The starting design is a 118-residue nanobody that finds no well-defined position on its target, a divergent AAA domain-containing protein from Bacteroidota (the sequence may be just one domain of it).

Target: MEDVVAKTIAGFMNTRGGNLFIGIDDEGKPLGLVENYRCLKKPGRDGFEQYIMQLISTKLGTNYCSLVDVSFYQIEGLDVCHLEIKHAHSPVYLHQDDRSHFYIRTGNGTRELDIPEALNYIEENLNGR

Starting nanobody: QVQLQESGGGLVQAGGSLRLSCAASGSGFKVGHGGWYRQAPGKEREFVAAIFAGNGKLYADSVKGRFTISRDNAKNTVYLQMNSLKPEDTAVYYCAVSLDPFYDFEYWGQGTQVTVSS

Predicted structure:
Amino acid sequence: MEDVVAKTIAGFMNTRGGNLFIGIDDEGKPLGLVENYRCLKKPGRDGFEQYIMQLISTKLGTNYCSLVDVSFYQIEGLDVCHLEIKHAHSPVYLHQDDRSHFYIRTGNGTRELDIPEALNYIEENLNGR
Amino acid sequence: QVQLQESGGGLVQAGGSLRLSCAASGSGFKVGHGGWYRQAPGKEREFVAAIFAGNGKLYADSVKGRFTISRDNAKNTVYLQMNSLKPEDTAVYYCAVSLDPFYDFEYWGQGTQVTVSS
Repeated sequence: MEDVVAKTIAGFMNTRGGNLFIGIDDEGKPLGLVENYRCLKKPGRDGFEQYIMQLISTKLGTNYCSLVDVSFYQIEGLDVCHLEIKHAHSPVYLHQDDRSHFYIRTGNGTRELDIPEALNYIEENLNGR
Repeated sequence: QVQLQESGGGLVQAGGSLRLSCAASGSGFKVGHGGWYRQAPGKEREFVAAIFAGNGKLYADSVKGRFTISRDNAKNTVYLQMNSLKPEDTAVYYCAVSLDPFYDFEYWGQGTQVTVSS
């Protein structure tokens, strides 16, 4: 679960930004965040927000935390977390297992680019000069 | 491809009502879920409301109880009913939609101005 959230955030930052709702299933039905909260050292919304920010700091870099706004809402008494993600003006890499990975959003999915693909994409889209 | 047409904005006095419409068109496109965002002059765009395929609805705290989001699947249209309008609601309102009910809003409208005079 952590890997999917981190990849998705990085992909949005490398493309045009976007919005992610956590606590909703693939069919748009509310799941809530109760199970997510139980895994946290500090349960609840504040702990979940701290978890998201820690994930960004650790996997992407501390300077990207400001590109993500975290809000909480309820559907049918179940918490839903809304991440509003701004695009970055430079490439955002996901760091995992002593390797860096580059993700983009394509349609409704997140795709990893290999090195030649990533270099071409960065040159065409993220290098503002 | 996919095009969104917002309508229903305009000038209204405080306490009044407006209904925004967002009609989605395109080859085979069906709204999975829809949302409304707004941006006041000099401010960042903020979330207003969302409606999911399962008819779950989310509202920003600032509009809860006054605004109602809805959808008409036959018309491929998302609505925002705005009641008890306040000057603080003055903004450009943007419709956002997605093909799938659980992914980011991929398509955005051009925006419609709502101005609430005191």

All structures here are computed, and calculation rather than measurement decides whether a substitution strengthens, weakens or maintains binding. Substitutions are always in the binder, which is numbered sequentially rather than by an antibody scheme.

## A53R and F102P

With no settled contacts for either residue, what happens when A53R in CDR2 is combined with F102P in CDR3?

The variant outperforms the start in silico and becomes the best design so far. A defined pose appears, with R53 against the target's E27 and P102 against its D26. Arginine may suit this acidic loop and proline may stiffen CDR3, but their contributions cannot be separated.

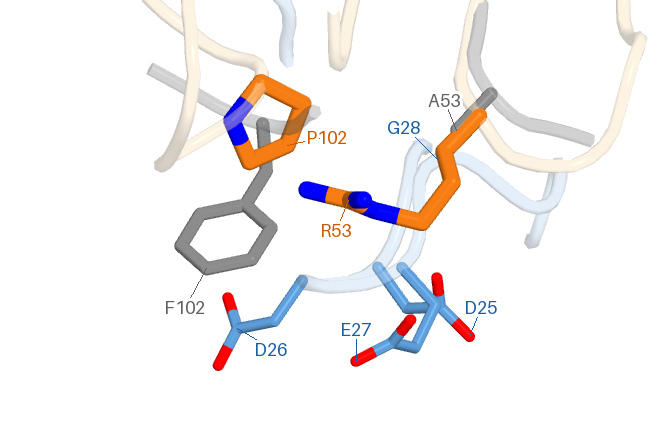
F102P and A53R beside target residues D25 to G28, with old side chains gray, new ones orange and the target's residues blue. These views use one predicted model apiece and draw its polar contacts as dashes; some don't hold up in repeat predictions, and the text doesn't count them.

## Y103F

The binder's Y103, in CDR3, lies against the target's F21 and hydrogen-bonds to its I24 backbone. What does removing the hydroxyl with Y103F do?

It is predicted to be harmless, with no clear gain, so tyrosine stays. F103 rests on the target's I24, D25 and G28. The binder's D104 trades a hydrogen bond to the target's N19 backbone for a salt bridge with its R105, and binder L58 leaves target V80. These shifts may cancel out.

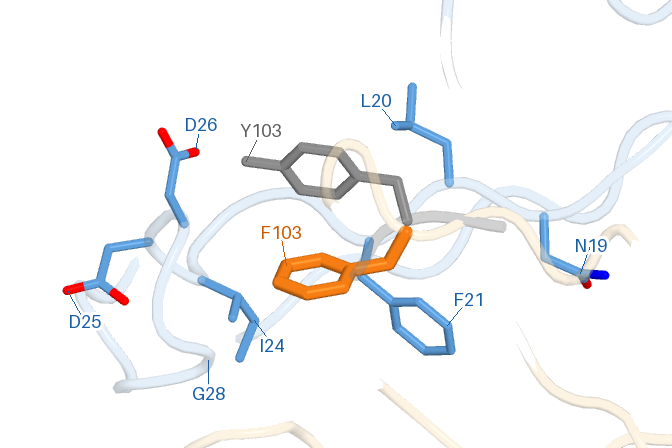
Y103F among target residues F21, I24, D25 and G28.

## F52T and L58N

In CDR2, F52 covers the target's F21, I24, G28 and I75, while L58 meets its F21, Y73, I75 and V80. How do the polar replacements F52T and L58N fare?

The variant comes out far behind in the prediction and is dropped. No reliable pose remains. Threonine and asparagine probably cover this hydrophobic patch poorly, though either could be the main cause.

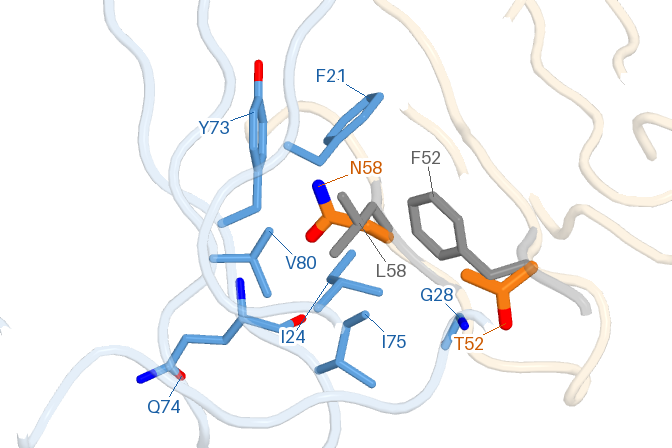
L58N and F52T, laid onto the earlier design's pose, near target residues F21, I24, Y73 and I75.

## L58W and D104G

What if L58W puts a large ring on that patch, while D104G removes a CDR3 side chain that touches the target's F12 and hydrogen-bonds to its N19 backbone?

The pair is predicted to destabilize the complex and is not kept. The placement becomes uncertain. Tryptophan may be too bulky, or glycine may sacrifice useful contacts and loosen the loop.

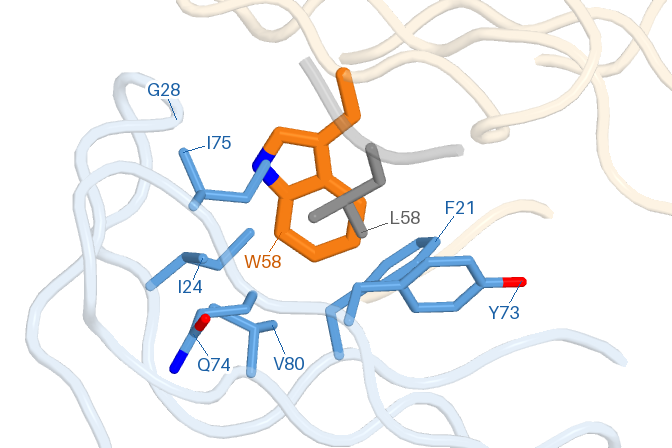
L58W with target residues F21, Y73, I75 and V80.

## L58F and P102H

Consider a smaller ring on the same patch, L58F, together with P102H, which replaces the proline resting on the target's D26. How does this combination compare?

It underperforms badly in silico, so leucine and proline stay. The model cannot place the binder with confidence. A rigid ring may fit less well than leucine, and histidine may release a bend that proline held.

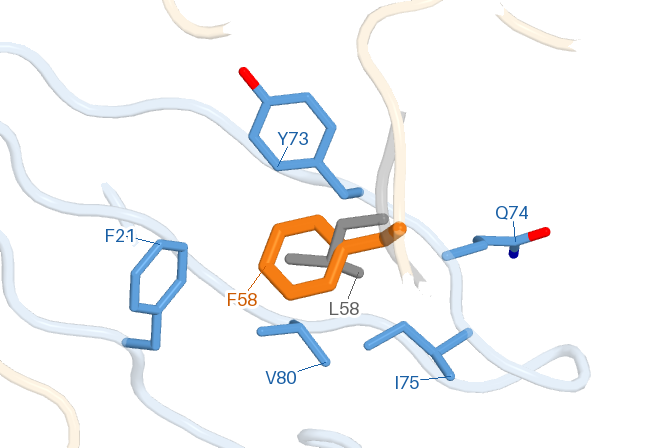
L58F with target residues F21, Y73, I75 and V80.

## K57T

The binder's K57, in CDR2, only grazes the target's Q74 and I75. Does K57T make a difference?

The prediction is essentially unchanged, and lysine is retained. Threonine brushes the same residues, consistent with a peripheral position. Binder L58 loses target V80, and binder D104 its bond to the target's N19 backbone, at no evident net cost.

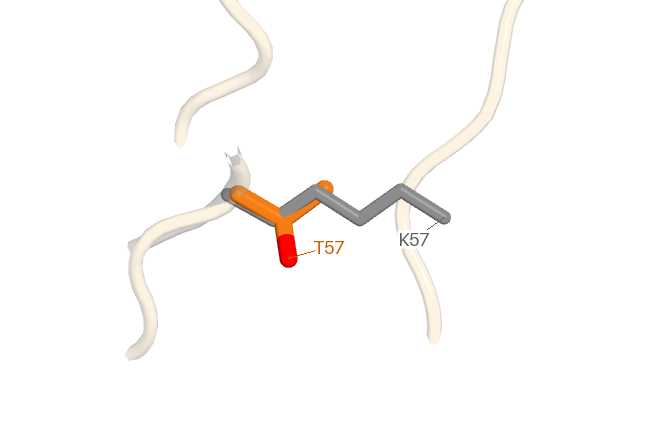
K57T, with no target residue close enough to be drawn.

## P101I, D104T and E106L

In CDR3, P101 leans on the target's N108, D104 engages its F12 and N19, and E106 skims its G107 and N108. What follows from P101I, D104T and E106L together?

The trio is predicted to be harmful and is set aside. The pose is no longer well defined. Removing both acids near the target's R105 may cost favorable charge interactions, though no single substitution can be blamed.

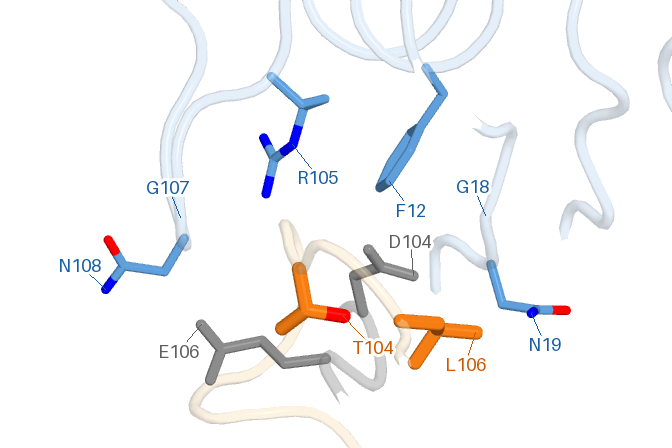
D104T and E106L near target residues F12, N19, R105 and N108.

## F52L and Y103L

The binder's F52 and Y103 both touch the target's F21, and Y103 also bonds to its I24 backbone. Can leucine stand in for both, through F52L and Y103L?

This variant falls behind the best design so far in the prediction and is discarded. It has no dependable pose. Hydrophobicity alone seems insufficient: at least one site may need greater reach or a flat ring.

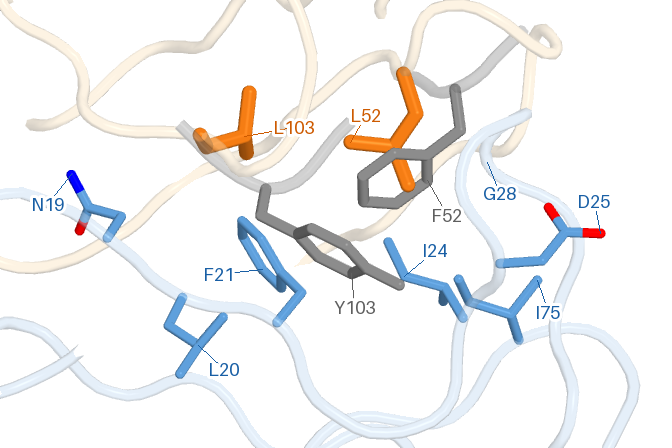
Y103L and F52L near target residues F21, I24, G28 and I75.

## F29S and P101N

The binder's F29, in CDR1, makes no lasting target contact, while P101 sits against the target's N108. What do F29S and P101N bring?

They are predicted to stabilize the complex, and both are carried forward. S29 still makes no steady contact, and N101 only brushes the target's R105 and N108, but their surroundings change. Binder P102 reaches target I24, binder Y103 forms a backbone-to-backbone hydrogen bond with target F21, and binder D104 forms a salt bridge with target R105. The binder's E44 also moves away from the like-charged target D69.

Hydrogen bonds from the binder's G54 and D100 to the target's E27 and N108, respectively, are lost. Removing the proline may let CDR3 settle more favorably, although F29S could contribute too.

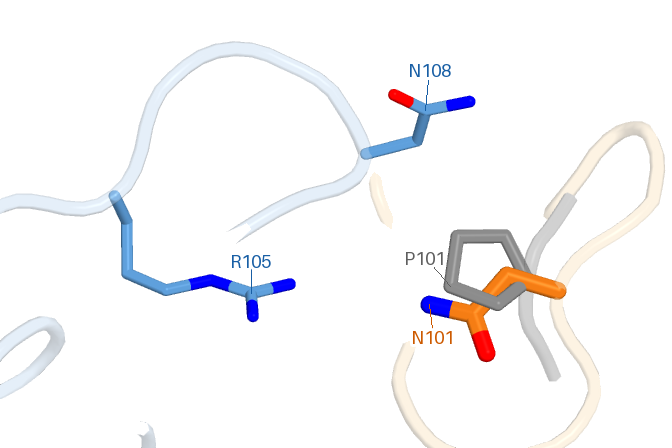
P101N beside target residues R105 and N108.

## H33Y, K57F and D100W

Around the rim, CDR1's H33 lightly touches the target's E27 and G28, K57 its Q74 and I75, and CDR3's D100 its D26. What is the effect of adding aromatic bulk with H33Y, K57F and D100W?

The predicted harm is large, and none is kept. The binder loses its defined placement. Large rings may crowd this mostly polar rim or distort the binder's loops.

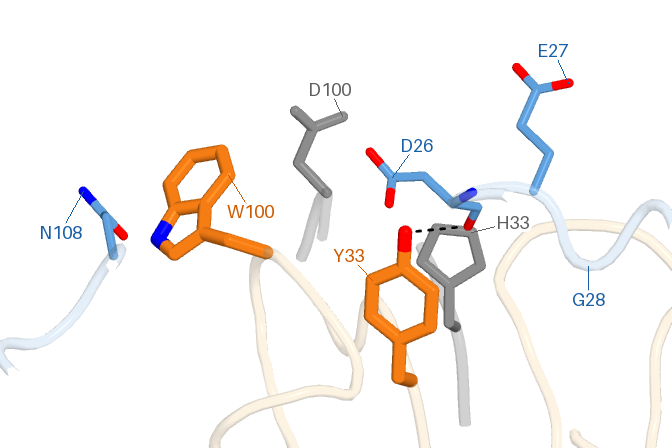
H33Y and D100W near target residues D26, E27, G28 and N108.

## Y103R

Besides its backbone bond with the target's F21, the binder's Y103 now lies against target D25 and hydrogen-bonds to target D26, including its backbone. How does a positive charge, Y103R, do here?

It comes out level in the prediction, so tyrosine remains. R103 keeps the backbone bond, adds a hydrogen bond to the target's I24 backbone and forms a salt bridge with its D26. Lost packing on target D25, and between binder L58 and target V80, may offset these gains.

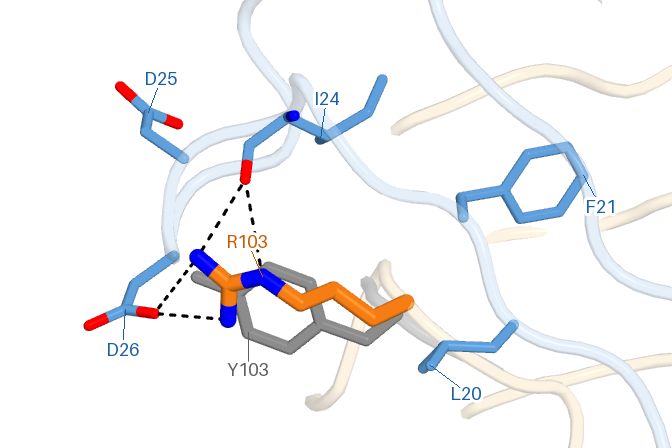
Y103R among target residues F21, I24, D25 and D26.

## Y103F with S29 and N101

What does Y103F do in the present background, where the binder's tyrosine hydrogen-bonds to the target's D26?

This time it is predicted to be helpful, giving a new best design so far. F103 keeps the backbone bond with the target's F21 and lies against its D25 and D26. The contacts do not clearly explain the gain, though burying a hydroxyl may have cost more than its bonds repaid. A substitution's effect can depend on the rest of the design.

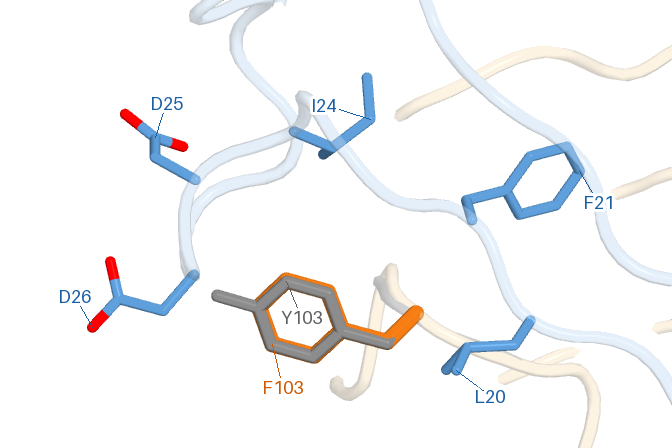
Y103F with target residues L20, F21, D25 and D26.

## H33T and E106D

The binder's H33 skims the target's E27 and G28, while E106 touches and hydrogen-bonds to its N108. What comes of shortening both, with H33T and E106D?

The pair is predicted to destabilize the complex severely and is dropped. T33 has no steady contact, and D106 forms a salt bridge with the target's R105. Binder Y37 and G54 gain hydrogen bonds to target N19 and E27, respectively.

However, binder P102 leaves target I24 and G28, binder F105 loses its backbone bond to target N19, and binder E44 again nears target D69. The new bonds apparently cannot compensate for a less well seated CDR3.

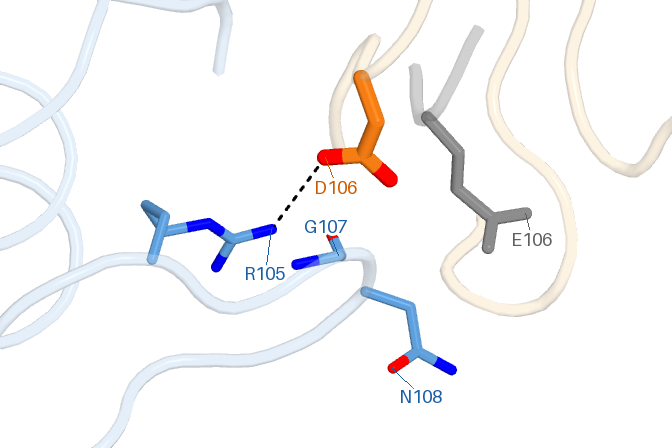
E106D near target residues R105, G107 and N108.

## L58M and F103M

The binder's L58 now contacts the target's F21, Y73, Q74, I75 and V80, and F103 rests on its D25 and D26. How does flexible methionine serve, in L58M and F103M?

The variant performs about equally in silico and is not adopted. M58 keeps all those contacts except Q74. M103 shifts onto the target's L20 while preserving the backbone bond with its F21, and binder E106 loses its bond to target N108. Methionine seems adaptable enough to fill both sites.

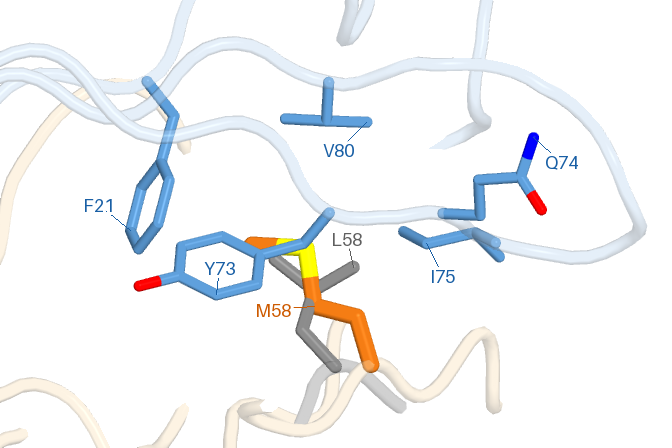
L58M with target residues F21, Y73, I75 and V80.

## K57T with S29, N101 and F103

The binder's K57 still only brushes the target's Q74 and I75. What does K57T do in this setting?

Here it underperforms in silico, and lysine stays. Threonine makes the same faint contacts, while distant binder E106 loses its hydrogen bond to target N108. The previous variant lost that bond without penalty, so the contacts leave this result unexplained.

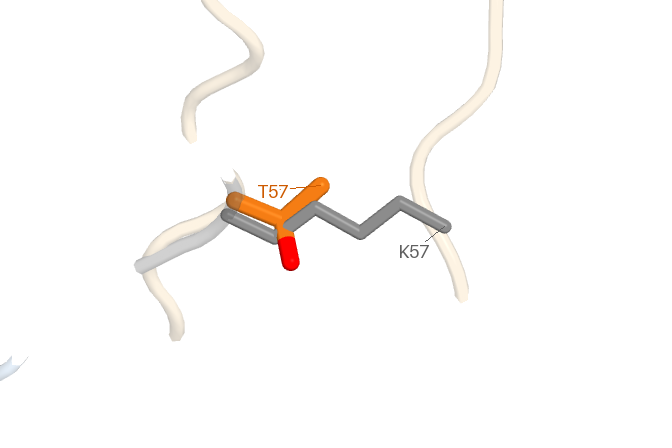
K57T, with no target residue near enough to be shown.

## H33N, G56D and D100K

The binder's H33, G56 in CDR2, and D100 make only glancing contacts: H33 with the target's E27 and G28, G56 with its I75, and D100 with its D26. What about H33N, G56D and D100K together?

The variant comes out ahead in the prediction, and all three are carried forward. D56 settles against the target's P30 and I75, while N33 and K100 have no persistent contacts. Binder E106 loses its bond to target N108. The added packing may help, as may replacing an acid near the target's acidic loop, but neither is tested alone.

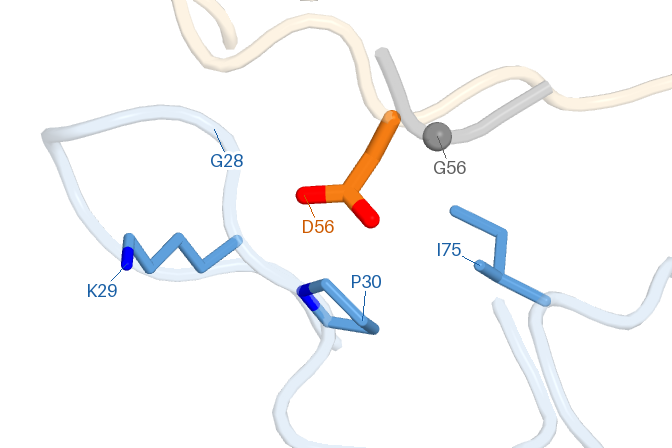
G56D near target residues G28, K29, P30 and I75.

## L58G

How much does the binder's L58 contribute against the target's F21, Y73, Q74, I75 and V80, when L58G alone removes its side chain?

The substitution is predicted to be harmful, so leucine stays. G58 merely grazes the target's Q74 and I75. Binder A60 moves onto target Y73, while binder F105 loses its packing on target N19. This isolated change suggests that filling the hydrophobic patch matters.

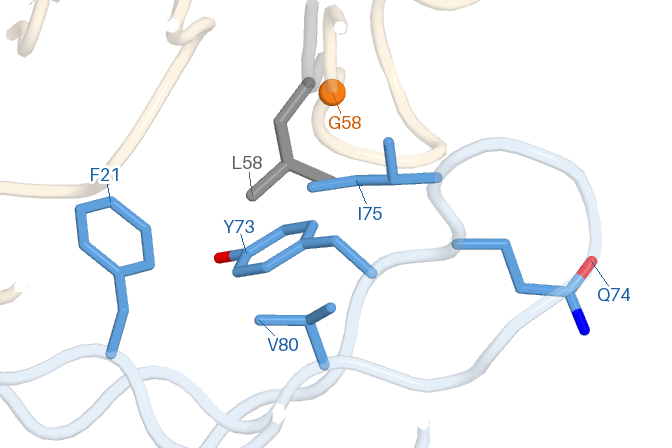
L58G with target residues F21, Y73, I75 and V80.

## R53M and D56S

The binder's R53 rests on the target's E27, and D56 on its P30 and I75. What happens when R53M and D56S remove both charges?

The pair is predicted to be neutral and is not adopted. M53 still lies against the target's E27, and S56 keeps its I75 but loses P30. These positions may contribute more through shape than through charge.

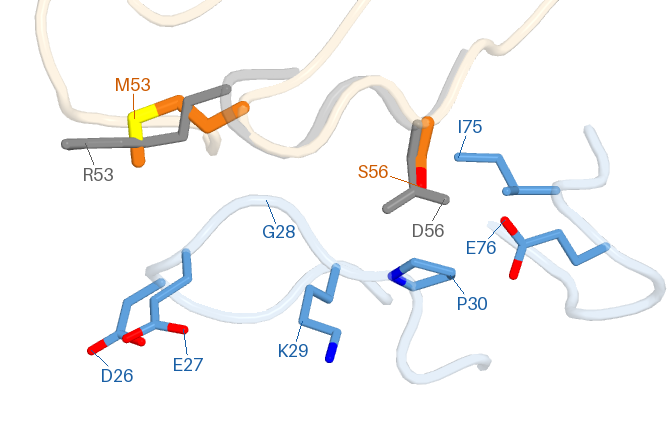
D56S and R53M near target residues E27, P30 and I75.

## What this target wants

The overall best design carries F29S, H33N, A53R, G56D, D100K, P101N, F102P and Y103F. It far outperforms the start in silico and has a confidently modelled interface.

Final nanobody: QVQLQESGGGLVQAGGSLRLSCAASGSGSKVGNGGWYRQAPGKEREFVAAIFRGNDKLYADSVKGRFTISRDNAKNTVYLQMNSLKPEDTAVYYCAVSLKNPFDFEYWGQGTQVTVSS

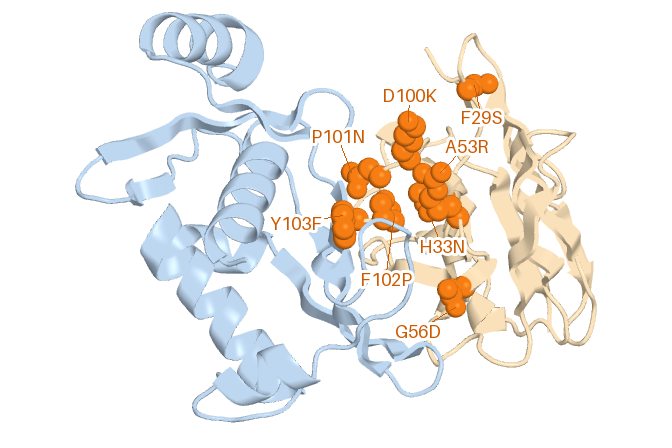
The whole final complex, with the target pale blue, the binder pale orange and side chains that differ from the start as orange spheres.

The predictions favor hydrophobic cover for the target's F21, Y73, I75 and V80, supplied by the binder's F52 and L58 and framework F47. Position 58 appears to suit leucine or methionine, and position 52 is safest as phenylalanine.

In CDR3, they favor P102 and F103 against the target's I24 to D26, with backbone hydrogen bonds from binder F103 to target F21 and from binder F105 to target N19. Position 103 tolerates several large side chains. The acidic D104 pairs with the target's R105, and E106 rests on its N108.

At the edges, the binder's R53 and D56 add packing but need not be charged. Framework E44 and R45 form modelled salt bridges with the target's K86 and E84, and framework Y37 hydrogen-bonds to its H82, though none was varied.

The predictions argue against emptying position 58 and, with less certainty because the substitutions came in groups, against polar or aromatic residues there, shrinking F52, removing P102 or D104, and crowding the rim with large rings.